The target is S-adenosylmethionine tRNA ribosyltransferase from Bacteroidota.

Target sequence (residues written without a prefix): MQHYEEIATTILSTATHRGAEKSTCPSEIARMLFPDNWRNHMQDVREVATDLHKKGSVVITQKGVPVDVEHMKGPVRIKISKIN

Starting antibody Fv (heavy chain H:, light chain L:, each numbered sequentially): VH: EVQLLESGGGLVQPGGSLRLSCAASGFTIDIVAMSWVRQAPGKGLEWVSSIIVILGTTYYADSVKGRFTISRDNSKNTLYLQMNSLRAEDTAVYYCARLLPPPSPAGGGSPVWGQGTTVTVSS VL: QAVLTQPASLSASPGASASLTCTLRSGISVGSDFIYWYQQKPGSPPQYLLRYYADSSKQQGSGVPSRFSGSKDASANAGILLISGLQSEDEADYYCMISLKYESVFGGGTKLTVL

Modelled complex:
Amino acid sequence: MQHYEEIATTILSTATHRGAEKSTCPSEIARMLFPDNWRNHMQDVREVATDLHKKGSVVITQKGVPVDVEHMKGPVRIKISKIN
Amino acid sequence: EVQLLESGGGLVQPGGSLRLSCAASGFTIDIVAMSWVRQAPGKGLEWVSSIIVILGTTYYADSVKGRFTISRDNSKNTLYLQMNSLRAEDTAVYYCARLLPPPSPAGGGSPVWGQGTTVTVSS
Amino acid sequence: QAVLTQPASLSASPGASASLTCTLRSGISVGSDFIYWYQQKPGSPPQYLLRYYADSSKQQGSGVPSRFSGSKDASANAGILLISGLQSEDEADYYCMISLKYESVFGGGTKLTVL
């Protein structure tokens, strides 16, 4: 994945700074790295977030509940994992 | 104050082994990517290996795959590089580094390099 | 060929500007990459200078003077480090780096001499 390390580091740093009770989202991450073109990078951010989720570092939620990342649609939130 | 301090370098014969250590202070390594970068005498920088610490996911340059192993001990805030089957061309100063700036918010999130530890592989 | 190519040396006068290039191999577009720059003085470890992706997406290292700046030359497929108002302490080796997939790749470095 292109920009994996930049995106992953940005997700992890932002989610960690927000703490276990707050979240971030793919559009916020994309705006941090690609402010003039963030919409075109939304899928890249979602893919990296999904990989981080599968590896246990973050939790992806919709309306406060964990999502099935293989079939997620629509807006999601990203939180640092409390476990691991 | 953010610091990285390498140790464990030395003189070793070809085919030998060494283990390098990198003690981090002023930040925790558990949520960042950490790297080893080497520089042969009179030469440029060569990336050796990285670990995404929270994931335990590791990556290696082709020149060291199968011979070197990057690892960490989060309780000691320490990164390691196990080097086996050493060759003359592995002779270099080895730097521990956090190569990429994390985005805000902390100034402690800047890239940082250690002072380096010297490995000499000579018959 | 090498992923990143830098000229081996460059000379410039005090007070002038130096433009250090980092050319990406054919098949890798500079427009798609974050270009990282590091300075190394003799006997010292490298130090981070800056990262450049676009004017809207760049970062200056802490304590790095504003006379250091990044840009890109799309027609040359190159990242550029511009050092204006050259001072004698700018004499150093300069490395570019990109993150390609999951690996970091350095250029060969440029030795800048300030005459």

All structures and binding effects here are computed predictions, and none has been measured.

## Candidate 1: L:Y102A

The swap L:Y102A in CDR-L3 is predicted to be neutral. The tyrosine rests against target Y4, whereas alanine loses that contact and only grazes E5. The pairing of aromatic rings apparently adds little here. The starting design remains the baseline.

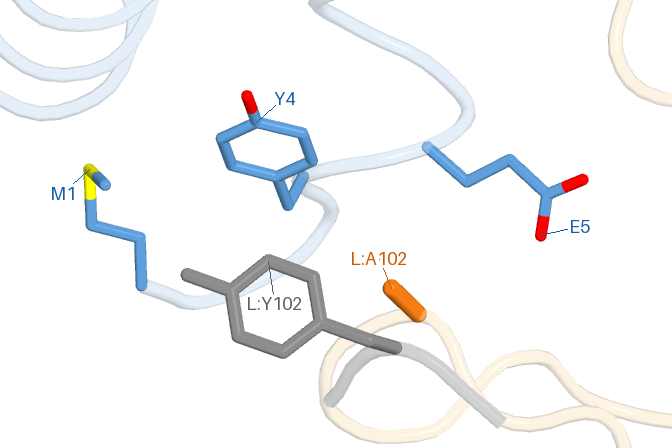
L:Y102A near target M1, Y4 and E5, with the old side chain in gray, the new one in orange and target residues in blue. Each close-up shows one of several predicted models, with close polar atoms joined by dashes; some don't hold up in repeat predictions, and the text doesn't count them.

## Candidate 2: L:S57V

With L:S57V in CDR-L2, the design is predicted to bind worse. Serine hydrogen-bonds to the backbone of target L33 and lies against P35. The valine variant cannot be placed reliably, so its contacts are unknown, but a missing hydroxyl and added bulk beside the target backbone are plausible causes. Serine stays.

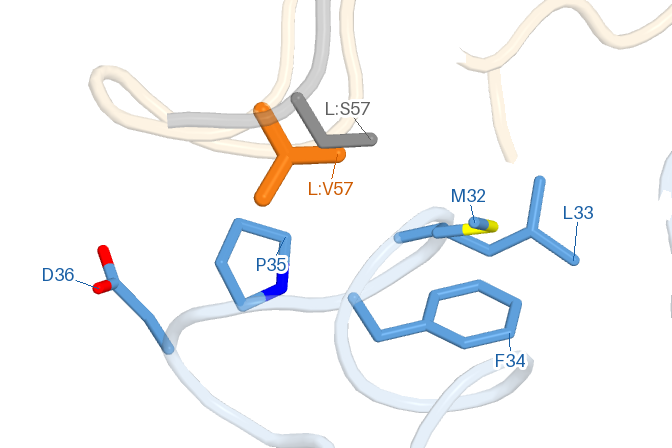
L:S57V beside the target stretch from M32 to D36.

## Candidate 3: H:L55V

H:L55V in CDR-H2 gives a predicted gain and becomes the baseline. Leucine contacts target L52 and K55, while the shorter valine keeps only K55. A compact side chain may sit more easily against this helix, though the contacts alone do not explain the gain.

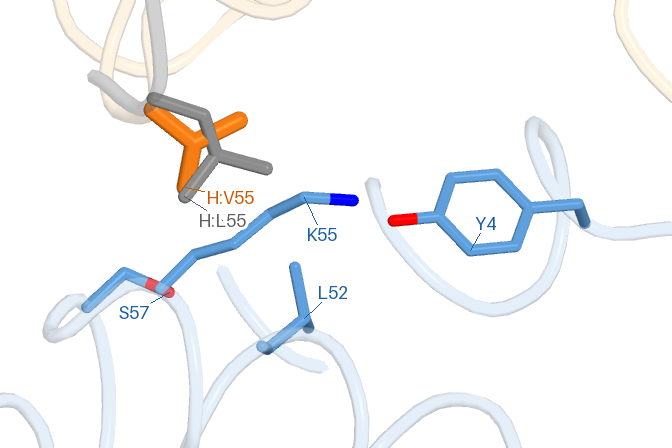
H:L55V with target Y4, L52, K55 and S57.

## Candidate 4: L:K101R

L:K101R in CDR-L3 scores level with the baseline and is not kept. Lysine brushes target M1, Y4 and E5, and arginine finds no lasting partner. Elsewhere, H:T57 gains a hydrogen bond to K55 and H:P103 meets T9 and S13, without a net predicted benefit.

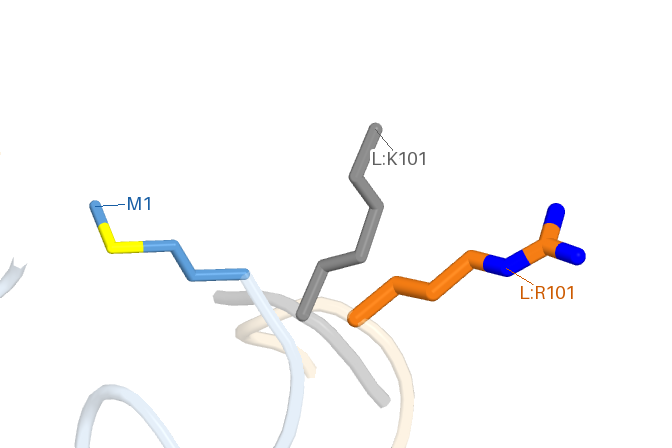
L:K101R near target M1.

## Candidate 5: L:S99V

The model finds L:S99V, also in CDR-L3, neutral. Serine and valine both make only glancing contact with target E5 and E6, which may be why exchanging a polar side chain for a small nonpolar one matters little. H:P103 picks up contact with S13, and the baseline is unchanged.

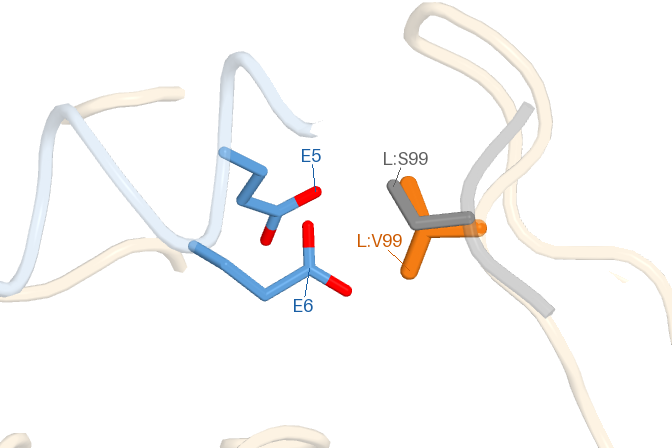
L:S99V next to target E5 and E6.

## Candidate 6: H:V55Y/L:S57F

The pair H:V55Y/L:S57F brings a large predicted loss and is dropped. In the baseline, H:V55 leans on target K55, and L:S57 bonds to the L33 backbone beside P35. With aromatic rings at both positions, no dependable binding arrangement emerges. Crowding or loss of the serine hydroxyl could be responsible, but the two swaps cannot be separated.

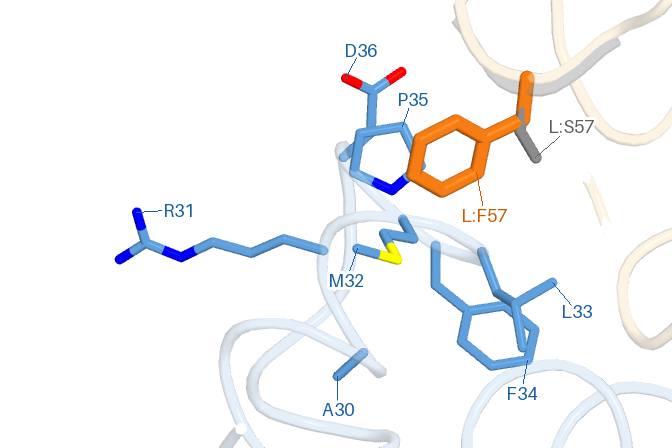
L:S57F laid onto the earlier design's pose, with target A30 through D36.

## Candidate 7: H:G107I/L:A54S

H:G107I/L:A54S is predicted to bind far better, and both swaps enter the baseline. Neither original residue has a steady target contact. In CDR-H3, isoleucine now lies along S13, T14 and H17 of a target helix, and in CDR-L2 the new serine hydrogen-bonds to D36. H:T57 also gains a hydrogen bond to K55, while H:A106 loses contact with T14.

Covering a helix face and giving a carboxylate a hydroxyl partner are both plausible benefits, but neither swap is tested alone.

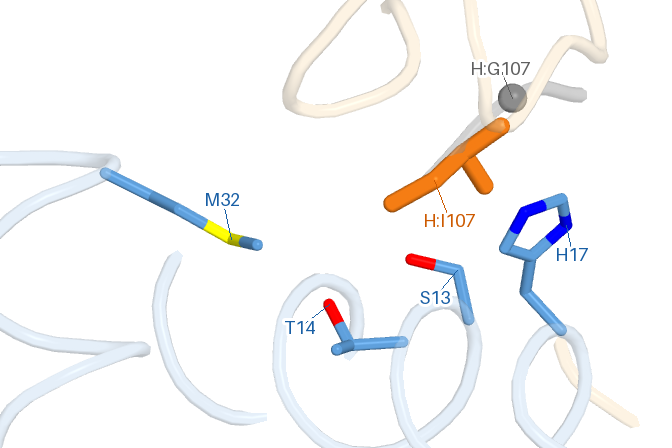
H:G107I with target S13, T14, H17 and M32.

## Candidate 8: H:A33L

H:A33L in CDR-H1 scores above the baseline and is carried forward. Both alanine and leucine sit against target E5, and H:I52 loses its contact with Y4. Leucine may cover more of the glutamate's hydrocarbon stem, although no new partner accounts for the gain.

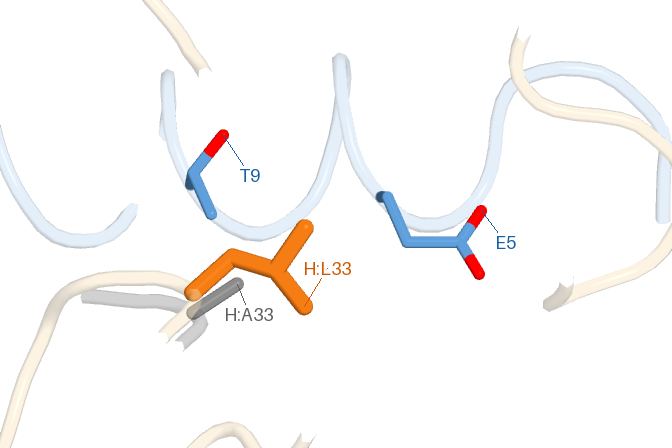
H:A33L beside target E5 and T9.

## Candidate 9: H:D30S/H:I107V

By the model, H:D30S/H:I107V is less likely to bind, so the baseline stands. In CDR-H1, serine gives up the aspartate's faint contact with target I83. Valine at H:107 retains S13 and H17 but no longer reaches T14, and H:V55 gains contact with target S57. Either shortened side chain, or the removed charge, could underlie the loss.

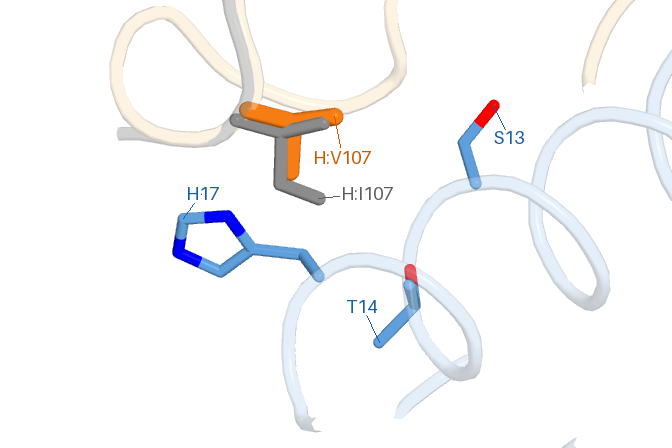
H:I107V with target S13, T14 and H17.

## Candidate 10: H:V55W/L:S57I

H:V55W/L:S57I scores far below the baseline and is set aside. The swaps replace the valine against target K55 and the serine that bonds to the L33 backbone, and the resulting complex is too uncertain to read contacts from. Valine, phenylalanine and isoleucine at L:57 all accompany such uncertainty, suggesting a need for a small polar residue there. The tryptophan's share is unknown.

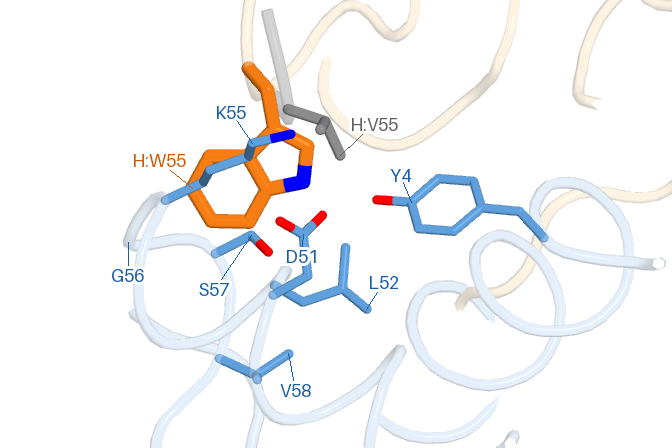
H:V55W laid onto the earlier design's pose, near target Y4, L52, K55 and S57.

## Candidate 11: H:I107L

H:I107L is predicted to be neutral, and isoleucine stays. Leucine holds target S13 and H17 but lets go of T14, so that contact seems dispensable when side-chain size is preserved. Its absence is therefore unlikely to explain candidate 9 by itself.

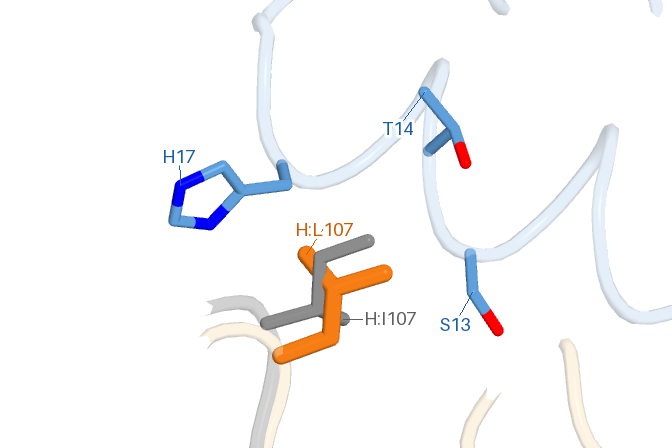
H:I107L alongside target S13, T14 and H17.

## Candidate 12: L:F34N/L:E103N

A large predicted loss follows L:F34N/L:E103N, and neither swap is kept. The CDR-L1 phenylalanine nestles among target H3, E6, L33 and F34, whereas asparagine offers only a hydrogen bond to E6. Position L:103 in CDR-L3 skims E5 before and after.

The hydrogen bonds from the L:S32 backbone to Q2 and from L:S57 to the L33 backbone disappear. H:L100 shifts from E5 to E6, while H:I52 gains packing against Y4 and L:Y36 against E6. Removing the ring seems the likelier cause, though the pair does not isolate it.

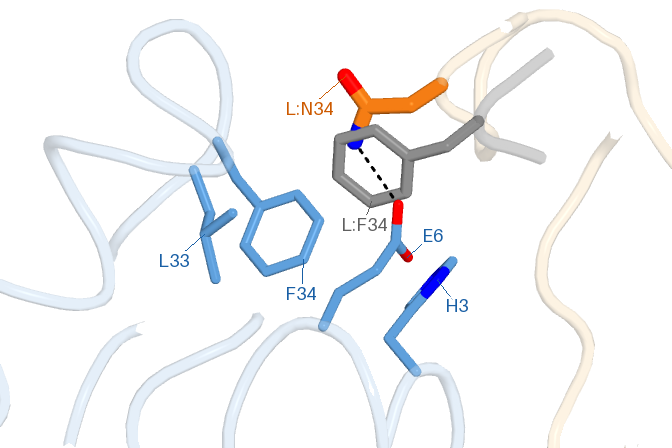
L:F34N among target H3, E6, L33 and F34.

## Candidate 13: L:Y53F/L:S99R

L:Y53F/L:S99R is predicted to bind about as well as the baseline, which is retained. Either ring at L:53 in CDR-L2 contacts target F34, so that contact does not need the hydroxyl. Arginine at L:99 turns a marginal approach into close packing with E5 and E6 and a salt bridge to E5, while H:L100 loses E5. These changes may offset each other, and a new salt bridge need not bring a net gain.

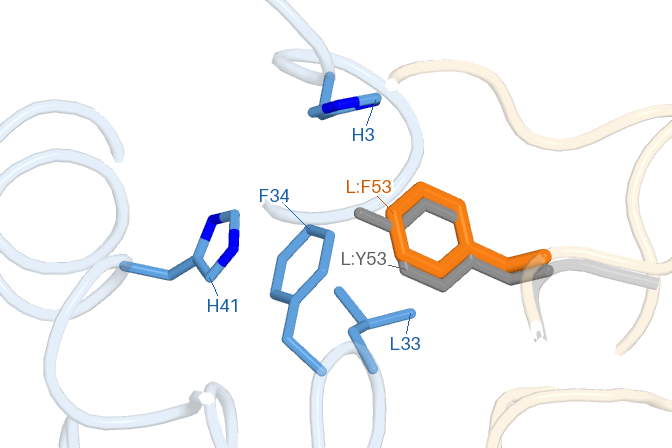
L:Y53F with target H3, L33, F34 and H41.

## Candidate 14: L:F34Y

The single swap L:F34Y is predicted to be strongly deleterious. Tyrosine keeps contact with target L33 and hydrogen-bonds to its backbone, but forfeits the packing with H3, E6 and F34. The L:S32 backbone also loses its bond to Q2. Accommodating the hydroxyl probably displaces the ring and, as with asparagine, a hydrogen bond appears to be poor compensation. Phenylalanine stays.

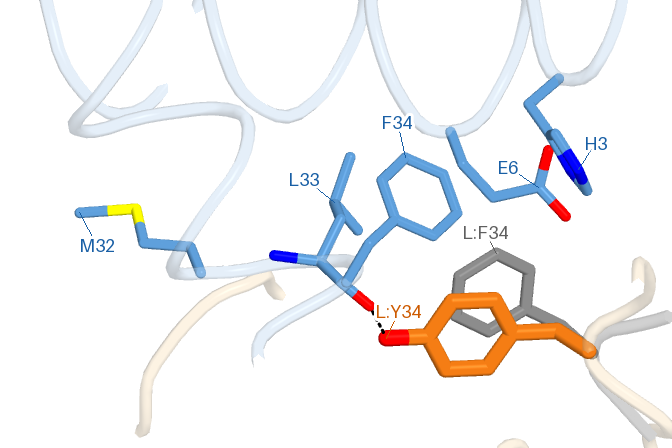
L:F34Y amid target H3, E6, M32, L33 and F34.

## Candidate 15: H:L100E/H:I107M

The CDR-H3 pair H:L100E/H:I107M is far less likely to bind, by the model, and is discarded. Methionine preserves the isoleucine's contacts with target S13, T14 and H17. At H:100, a leucine resting on E5 becomes a glutamate that hydrogen-bonds to T9 but brings its negative charge close to E6. Repulsion is the most plausible explanation, although a cost from methionine is not excluded.

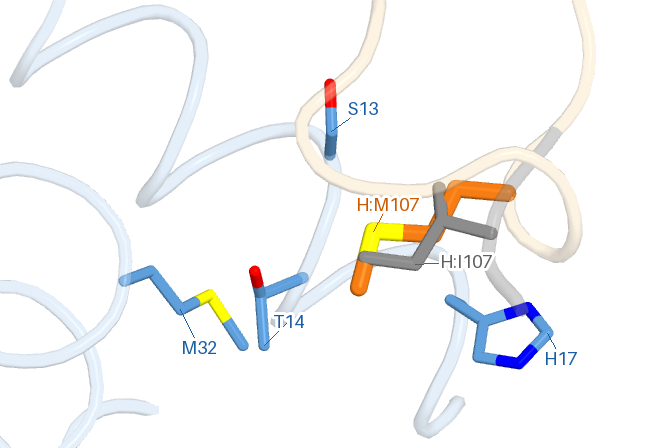
H:I107M near target S13, T14, H17 and M32.

## Candidate 16: H:V55L/H:Y59L

H:V55L/H:Y59L in CDR-H2 scores below the baseline and is not adopted. Leucine at H:55 contacts target L12 and L52 in place of the valine's K55. At H:59, the light touch on Y4 goes and that on E5 remains. The result agrees with the preference for valine in candidate 3, though losing the tyrosine may contribute.

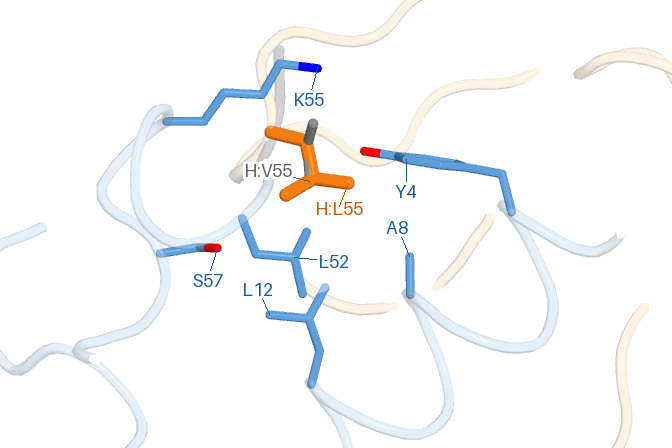
H:V55L with target Y4, A8, L12, L52, K55 and S57.

## Candidate 17: H:I31Y/L:D33S

H:I31Y/L:D33S yields a predicted gain and becomes the baseline. In CDR-H1, isoleucine contacts target L12 and T16, whereas tyrosine reaches I80 on a strand. In CDR-L1, serine drops the aspartate's slight contacts with Q2 and H3. H:P103 also gains contact with M32, and L:S32 adds a hydrogen bond to Q2. The benefit could come from the ring's longer reach, an adjustment of CDR-L1, or both.

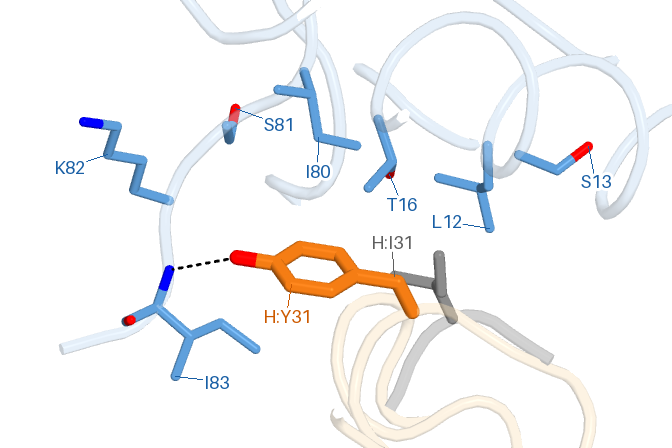
H:I31Y with target L12, S13, T16 and I80 through I83.

## Final design

Candidate 17 is the best overall and is predicted to bind far better than the start, with a confidently modelled interface. It carries H:I31Y/H:A33L/H:L55V/H:G107I/L:D33S/L:A54S.

Final sequence: VH: EVQLLESGGGLVQPGGSLRLSCAASGFTIDYVLMSWVRQAPGKGLEWVSSIIVIVGTTYYADSVKGRFTISRDNSKNTLYLQMNSLRAEDTAVYYCARLLPPPSPAIGGSPVWGQGTTVTVSS VL: QAVLTQPASLSASPGASASLTCTLRSGISVGSSFIYWYQQKPGSPPQYLLRYYSDSSKQQGSGVPSRFSGSKDASANAGILLISGLQSEDEADYYCMISLKYESVFGGGTKLTVL

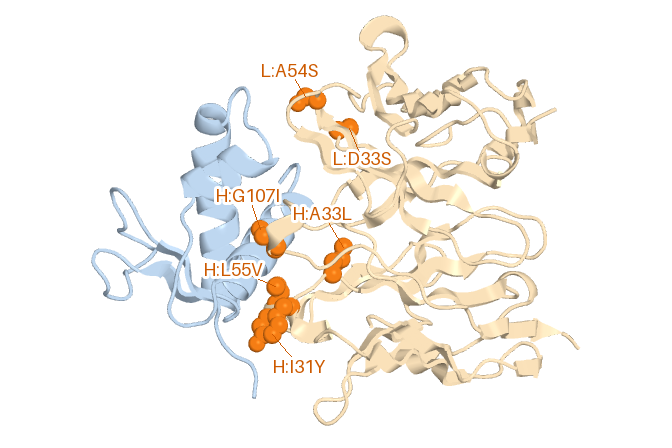
The whole final complex, with the target in pale blue, the binder in pale orange and side chains that differ from the start as orange spheres.

## What the predictions favor

On the light chain, the predictions favor phenylalanine at L:34, seated among target H3, E6, L33 and F34, and serine at L:57, bonded to the L33 backbone. Single swaps at either position give predicted losses. In the final model, serines at L:54 and L:56 offer hydrogen bonds to D36, an aromatic ring at L:53 meets F34, L:Y36 bonds to E6, and L:S32 holds Q2 and H3.

On the heavy chain, they favor mostly nonpolar side chains of suitable size: valine at H:55 against L52 and K55, isoleucine or leucine at H:107 along S13 and H17, and leucine at H:100 on E5. Leucine is also preferred to alanine at H:33, although its E5 contact is not evident in the final model. Tyrosine at H:31, like the serines at L:33 and L:54, is supported only as part of a pair.

The predictions argue against trading the packing of L:F34 for a hydrogen bond and against larger hydrophobic residues at L:57. Less directly, they disfavor negative charge at H:100 near E6. Large rings at H:55 remain suspect but are untested alone, while the swaps tried at L:99, L:101 and L:102 make little predicted difference.